# A Minibinder on the Sheet of a Bacterial Cupin Domain

The surface covered by this binder was a stretch of β-sheet on the C-terminal cupin domain of a bacterial type II phosphomannose isomerase. Its strands presented a phenylalanine, a leucine and several valines, interspersed with histidines and charged side chains. A helical minibinder of 76 residues lay across them.

Target sequence: MVHDQRVENEHDERPWGSYTVLDDAPDHKVKRIEVLPGKRLSYQRHARRAEHWFVVSGTAEVTLDGDVVVLRPGEAIDIAQGAAHRVANPGEALLVFVEVQHGEYFGEDDIERLDDDYGRA

Starting binder sequence: SADDEVFARILRMTADEARAYVEEFVRFARENPSKVSPRFVAAFFAVLLHAPQFTEADKEEYEGYHREIKEILRQQ

Helix 1 of the binder rested against target H52, F54, V56, P73 and G74. Helix 3 ran from target H28 and V100 past V98 to R32, while helix 4 formed salt bridges with target R6 and D23.

Each variant was made by replacing binder residues in the baseline, the best design up to that point. All structures and all changes in binding were computed, and none was checked by experiment.

## 1. Positions 7, 8 and 39

The first variant combined F to E at position 7, A to L at position 8 and R to K at position 39. Binder F7 had touched target F54, A8 had met target G74, and R39 had lain against target H28, V100 and H102. The replacements appeared to impair predicted binding severely, and the starting design was kept. No reliable pose emerged. Placing a carboxylate against target F54 was a plausible cause, although no replacement was tested alone.

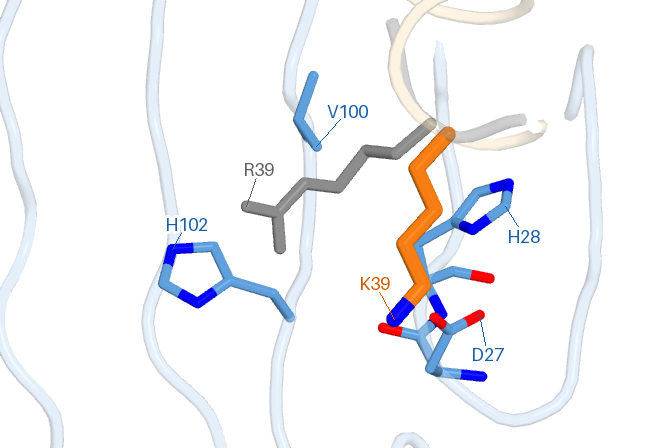
R to K at position 39 near target H28, V100 and H102, overlaid on the earlier pose, with the old side chain gray, the new one orange and target residues blue. Dashes in these pictures mark polar contacts in a single prediction; the text counts only contacts that most of the models share.

## 2. Positions 7, 11 and 39

This variant carried F to Q at position 7, L to Y at position 11 and R to H at position 39. Binder F7 and L11 had shared target F54, with L11 also reaching target V56 and P73, while R39 had covered target H28, V100 and H102. When assessed computationally, the binder fell far short of the baseline. It could not be placed with confidence, so contacts could not identify the replacement responsible.

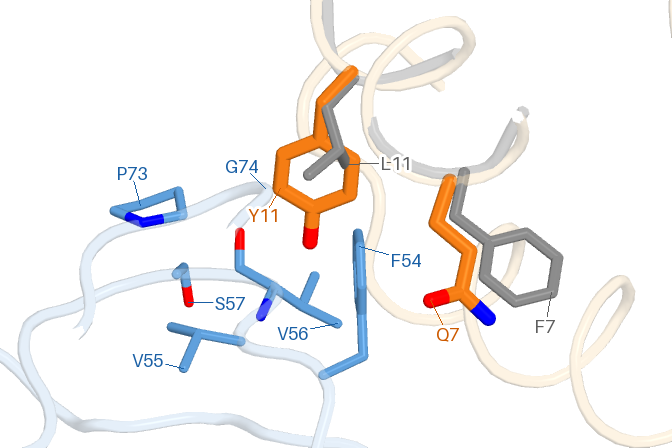
L to Y at position 11 and F to Q at position 7, overlaid on the earlier pose near target F54, V56 and P73.

## 3. Position 66

The replacement was H to F at position 66, in helix 4, where the histidine had only grazed target L22. Carrying it, the design was predicted to be a stronger binder and became the baseline. Binder F66 and A46 both settled against target L22, while binder R39 left target H102 and binder R67 left target R6. A nonpolar ring probably covered the leucine better than the more polar imidazole had.

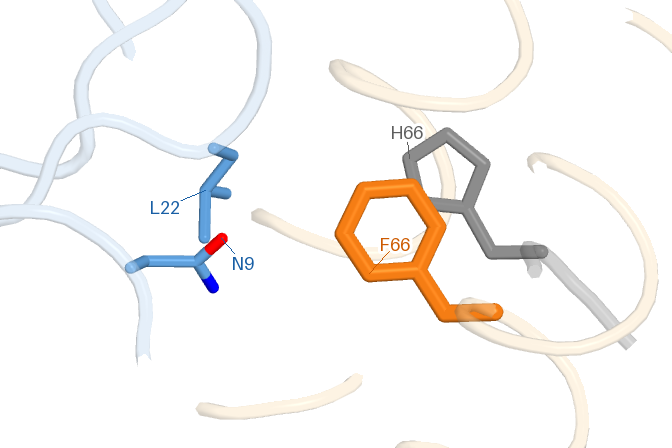
H to F at position 66, with target N9 and L22.

## 4. Positions 4, 34 and 47

D to N at position 4 came with S to A at position 34 and V to I at position 47. Binder D4 had hydrogen-bonded to target H52 and leaned on both it and F54. Binder V47 had touched target F54 and V56, and the loop residue S34 had no lasting partner. Per the model, binding moved sharply downward, and the variant was dropped.

Binder N4 kept only the hydrogen bond, I47 touched target F54 and V98, and both A46 and F66 lost target L22. Either the missing charge or the extra bulk at position 47 may have shifted the binder.

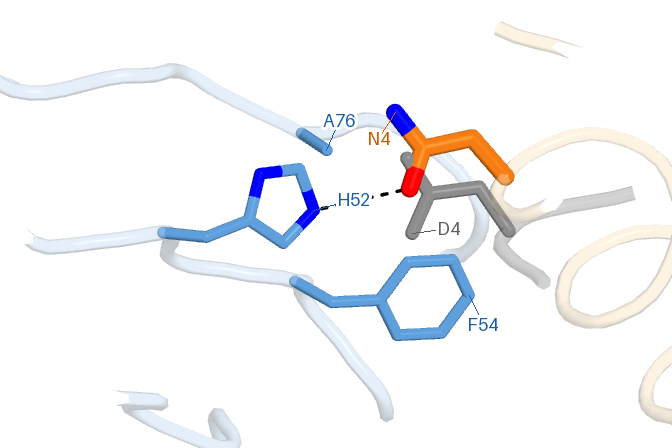
D to N at position 4, with target H52, F54 and A76.

## 5. Position 39

R to N at position 39 shortened a helix 3 side chain that had rested on target H28 and V100. The replacement appeared to weaken modelled binding greatly and was not retained. Binder N39 gained a hydrogen bond to target H28 but no longer reached V100, and binder A46 lost target L22. The arginine's hydrocarbon stem had probably supplied packing that the new bond could not replace.

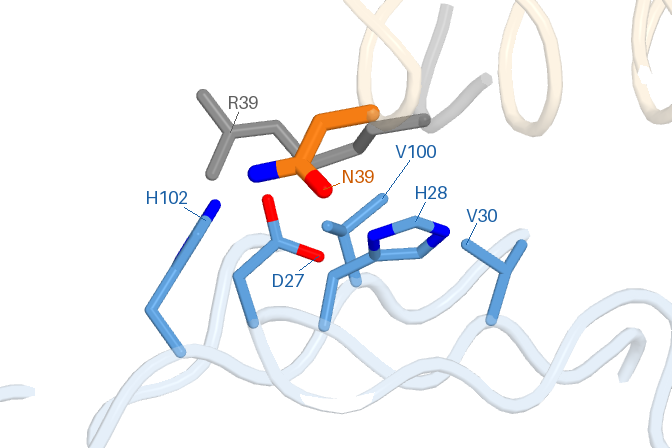
R to N at position 39, with target H28, V30 and V100.

## 6. Position 8

A to K at position 8 lengthened a helix 1 residue that had only brushed target F54 and G74. On computational assessment, the binder performed much like the baseline, which stayed unchanged. Binder K8 lay against target G74 and A42 gained target L22, while the salt bridge from binder K70 to target D23 disappeared. The position seemed open enough to accept a long, flexible side chain.

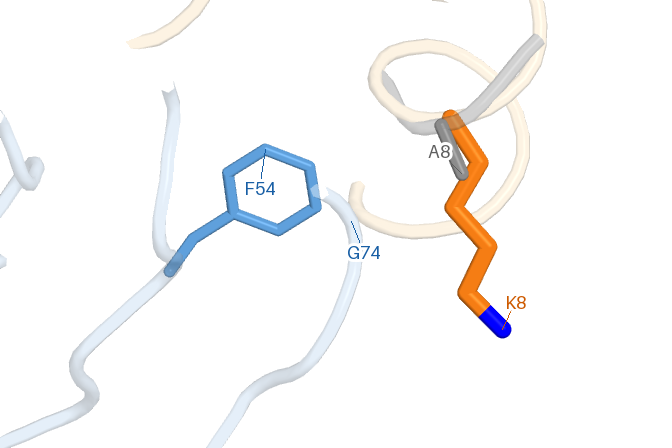
A to K at position 8, with target F54 and G74.

## 7. Positions 7, 46 and 51

The replacements were F to V at position 7, A to E at position 46 and A to V at position 51. Binder F7 had met target F54, A46 had faced target L22 and V98, and A51, in a loop, had skimmed target V56. With all three, the design was expected to be a far weaker binder and was discarded. No dependable pose was found. A charge facing nonpolar residues and the loss of the aromatic ring were both plausible causes.

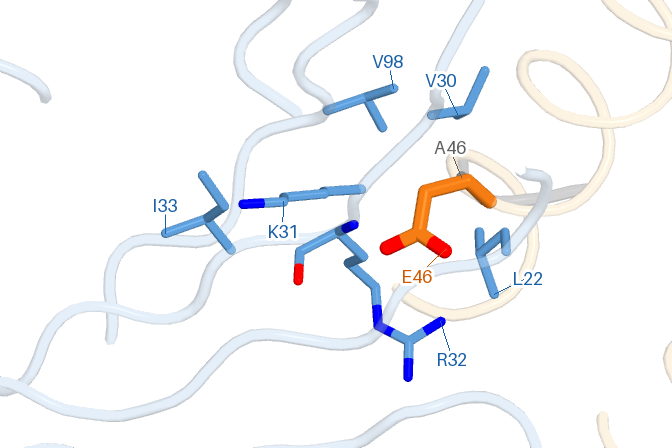
A to E at position 46, overlaid on the earlier pose near target L22, V30, R32 and V98.

## 8. Position 47

V to Q at position 47 altered a helix 3 residue seated against target F54 and V56. Modelled binding dropped far below the baseline, so the valine stayed. The variant's placement was uncertain, but an amide on this nonpolar patch would probably have shed water without finding hydrogen-bond partners in return.

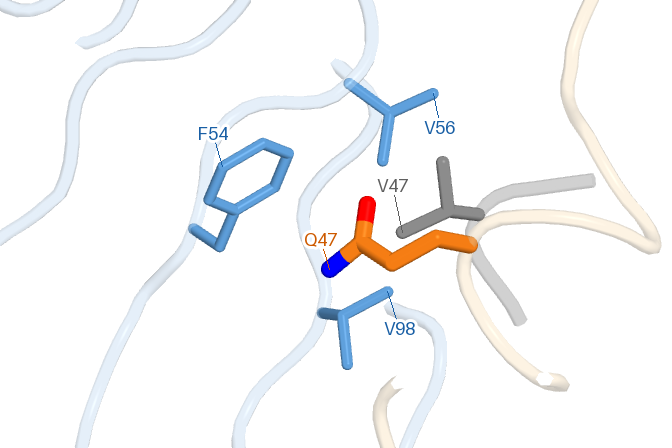
V to Q at position 47, with target F54, V56 and V98.

## 9. Positions 7, 42 and 46

Three side chains grew: F to W at position 7, A to L at position 42 and A to I at position 46. Binder F7 had contacted target F54, A42 target D23 and V30, and A46 target L22 and V98. The combination appeared to damage predicted binding badly and was set aside. No trustworthy pose resulted. All three new residues were hydrophobic, which suggested that their bulk held the helices away from the sheet.

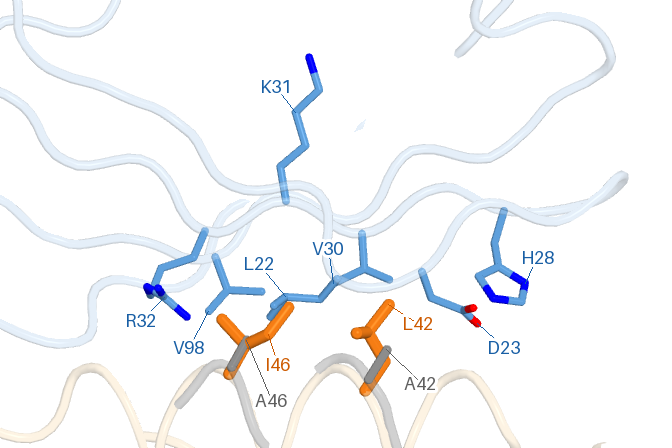
A to L at position 42 and A to I at position 46, overlaid on the earlier pose near target L22, D23, V30 and V98.

## 10. Position 43

A to G at position 43 removed a methyl group that had lightly touched target V30, V98 and V100. Assessed in the model, the binder underperformed the baseline, and the alanine was kept. Binder G43 made no steady contact, A46 lost target L22, and R39 regained target H102. The methyl may have filled a shallow hollow, and glycine may also have loosened helix 3.

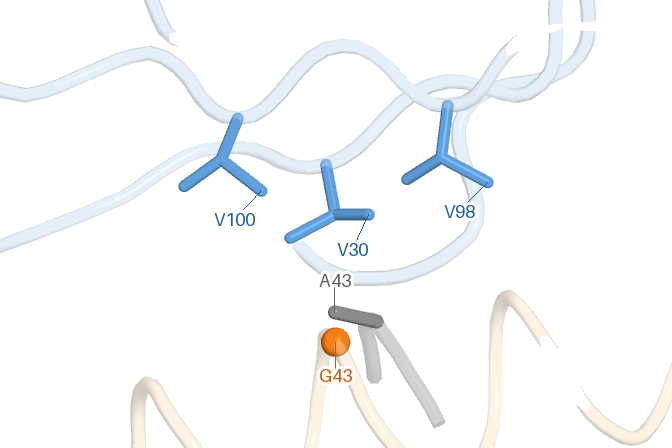
A to G at position 43, with target V30, V98 and V100.

## 11. Positions 4, 11 and 66

This variant joined D to Q at position 4, L to Y at position 11 and F to E at position 66. Binder D4 had engaged target H52 and F54, L11 target F54, V56 and P73, and F66 target L22. Carrying these replacements, the design was predicted to bind far more weakly and was not pursued. Its pose remained unresolved. Three contact sites had changed together, so the loss could not be assigned to any one.

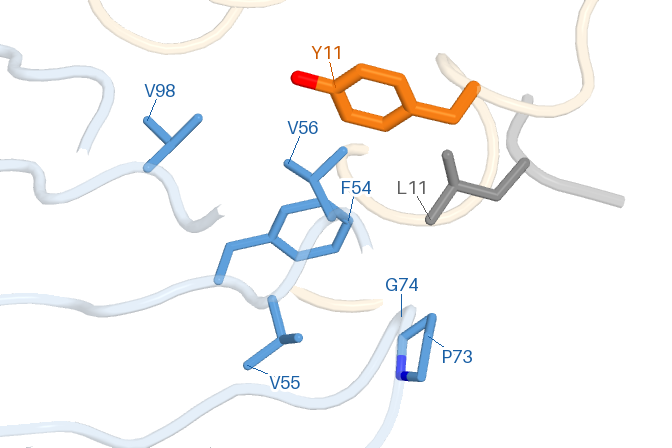
L to Y at position 11, with target F54, V56 and P73.

## 12. Positions 42, 46 and 49

Helix 3 received A to E at position 42, A to Q at position 46 and L to V at position 49. The two alanines had covered target D23, V30, L22 and V98, and the leucine had just reached target R32. According to the model, binding fell steeply, and the baseline stood. No convincing pose was obtained. Larger polar groups may have crowded the sheet, and binder E42 may have repelled target D23.

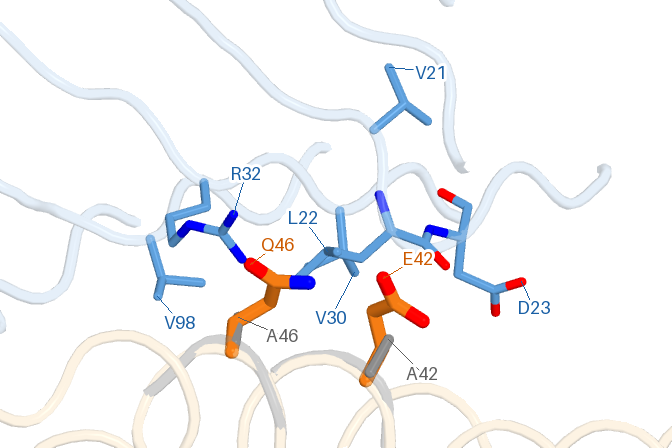
A to E at position 42 and A to Q at position 46, overlaid on the earlier pose near target L22, D23, V30 and V98.

## 13. Positions 39, 48 and 58

R to I at position 39 was combined with L to I at position 48 and D to E at position 58. Of these, only binder R39 had made steady contacts, with target H28 and V100. The set appeared to improve predicted binding, and all three replacements entered the baseline.

Binder I39 kept both partners, I48 and E58 stayed clear of the target, A42 lost target D23, and A46 lost target L22. Isoleucine may have offered similar packing with less flexibility and no charge, but its contribution was not separated from the others.

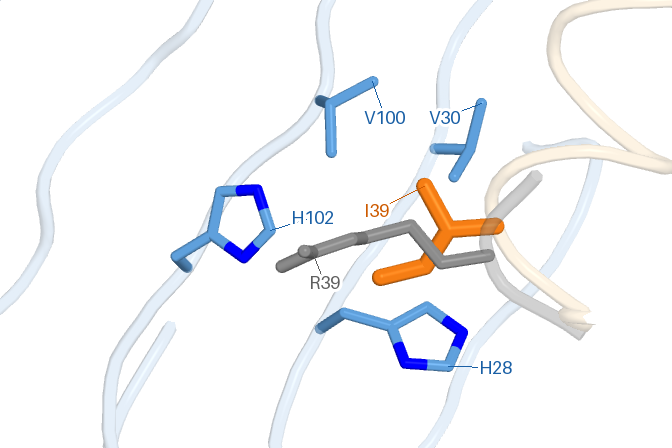
R to I at position 39, with target H28, V30 and V100.

## 14. Position 11

L to Y at position 11 was now made alone. The leucine had nestled among target F54, V56 and P73. In the computed assessment, the binder trailed the baseline by a wide margin and was rejected. Binder Y11 retained only target P73, while binder D4 and A8 lost their packing against target H52 and G74, respectively. The long, flat phenol probably fitted poorly where the branched leucine had sat.

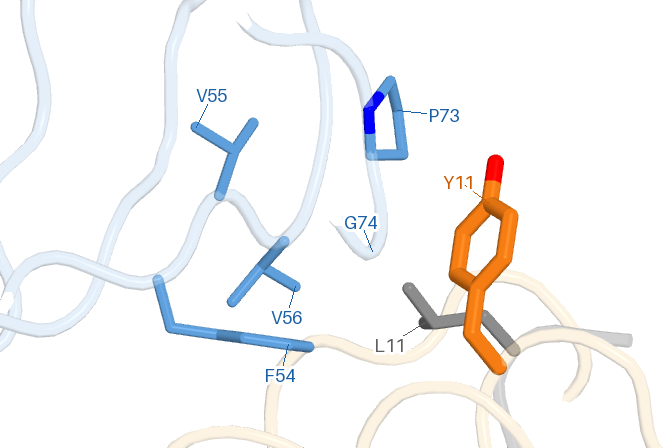
L to Y at position 11, with target F54, V56, P73 and G74.

## 15. Position 7

F to I at position 7 exchanged the ring lying against target F54 for a branched aliphatic group. With this replacement, the design was expected to be a much weaker binder, so the phenylalanine remained. Binder I7 still touched target F54, but D4, L11 and I39 lost packing against target H52, P73 and V100, respectively. Hydrophobicity alone seemed insufficient, and the ring's shape may have helped to seat the binder.

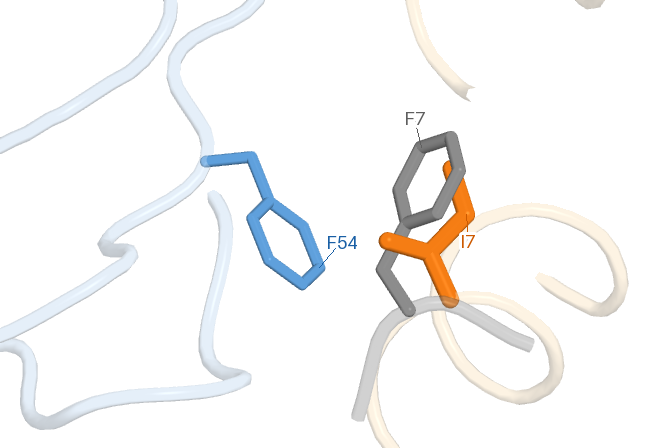
F to I at position 7, with target F54.

## 16. Position 39

I to S at position 39 replaced a side chain that had spanned target H28 and V100. Per the model, binding moved downward, and the isoleucine was kept. Binder S39 reached only target H28, although A42 regained target D23. Like asparagine before it, serine probably offered too little nonpolar surface here.

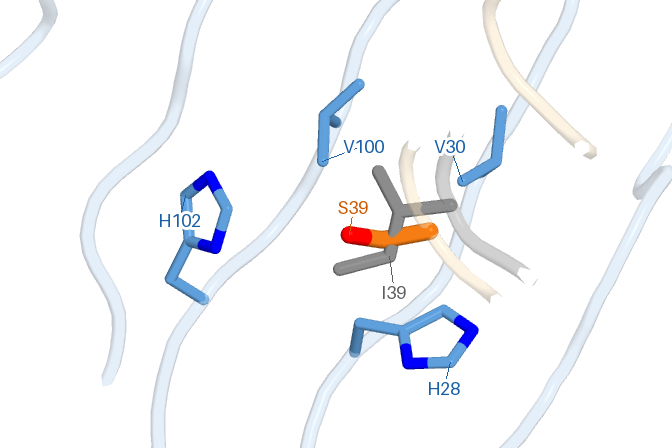
I to S at position 39, with target H28, V30 and V100.

## 17. Position 50

H to T at position 50 changed a helix 3 residue that had hydrogen-bonded to target R32 and rested against both it and V96. The replacement appeared to strengthen predicted binding and was carried forward. Binder T50 touched target R32 and V56, without the hydrogen bond. Binder A42 and F66 traded target V30 and L22, respectively, for target D23, and binder K70 lost a hydrogen bond to the backbone of target L22. The smaller residue may have let helix 3 settle more comfortably, though the contacts did not clearly explain the gain.

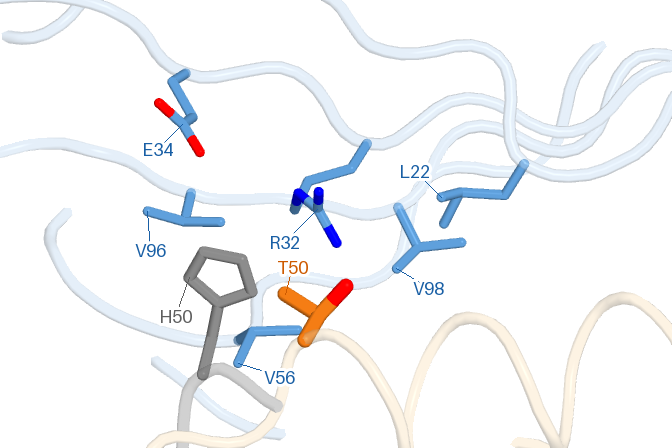
H to T at position 50, with target R32, V56 and V96.

## The resulting design and the preferences of the surface

Variant 17 was the best design overall, with predicted binding far better than at the start. It carried R to I at position 39, L to I at position 48, H to T at position 50, D to E at position 58 and H to F at position 66.

Final binder sequence: SADDEVFARILRMTADEARAYVEEFVRFARENPSKVSPIFVAAFFAVILTAPQFTEAEKEEYEGYFREIKEILRQQ

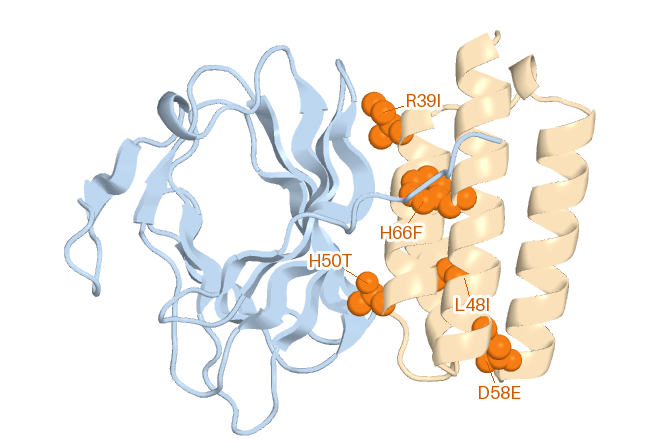
The final complex, with the target pale blue, the binder pale orange and side chains that differ from the start shown as orange spheres.

In the confidently modelled final interface, binder D4, F7, A8, L11 and V47 surrounded target F54. The predictions favored phenylalanine at position 7, leucine at position 11 and a compact nonpolar residue at position 47. Aspartate at position 4 held a hydrogen bond to target H52, although it was never replaced alone. Position 8 tolerated lysine.

Along helix 3, the predictions favored alanine at position 43 and, on the evidence of combined replacements, at positions 42 and 46. Position 39 did best with a substantial hydrocarbon portion beside target H28, and position 50 with threonine beside target R32 and V56. In helix 4, phenylalanine was favored over histidine at position 66, and it ended beside target D23, the salt-bridge partner of binder K70.

The predictions generally disfavored polar or charged groups over the nonpolar center of the sheet, added bulk where the helices lay close to it, and short polar residues at position 39. At both positions 39 and 50, a well-fitting side chain appeared to count for more than a hydrogen bond.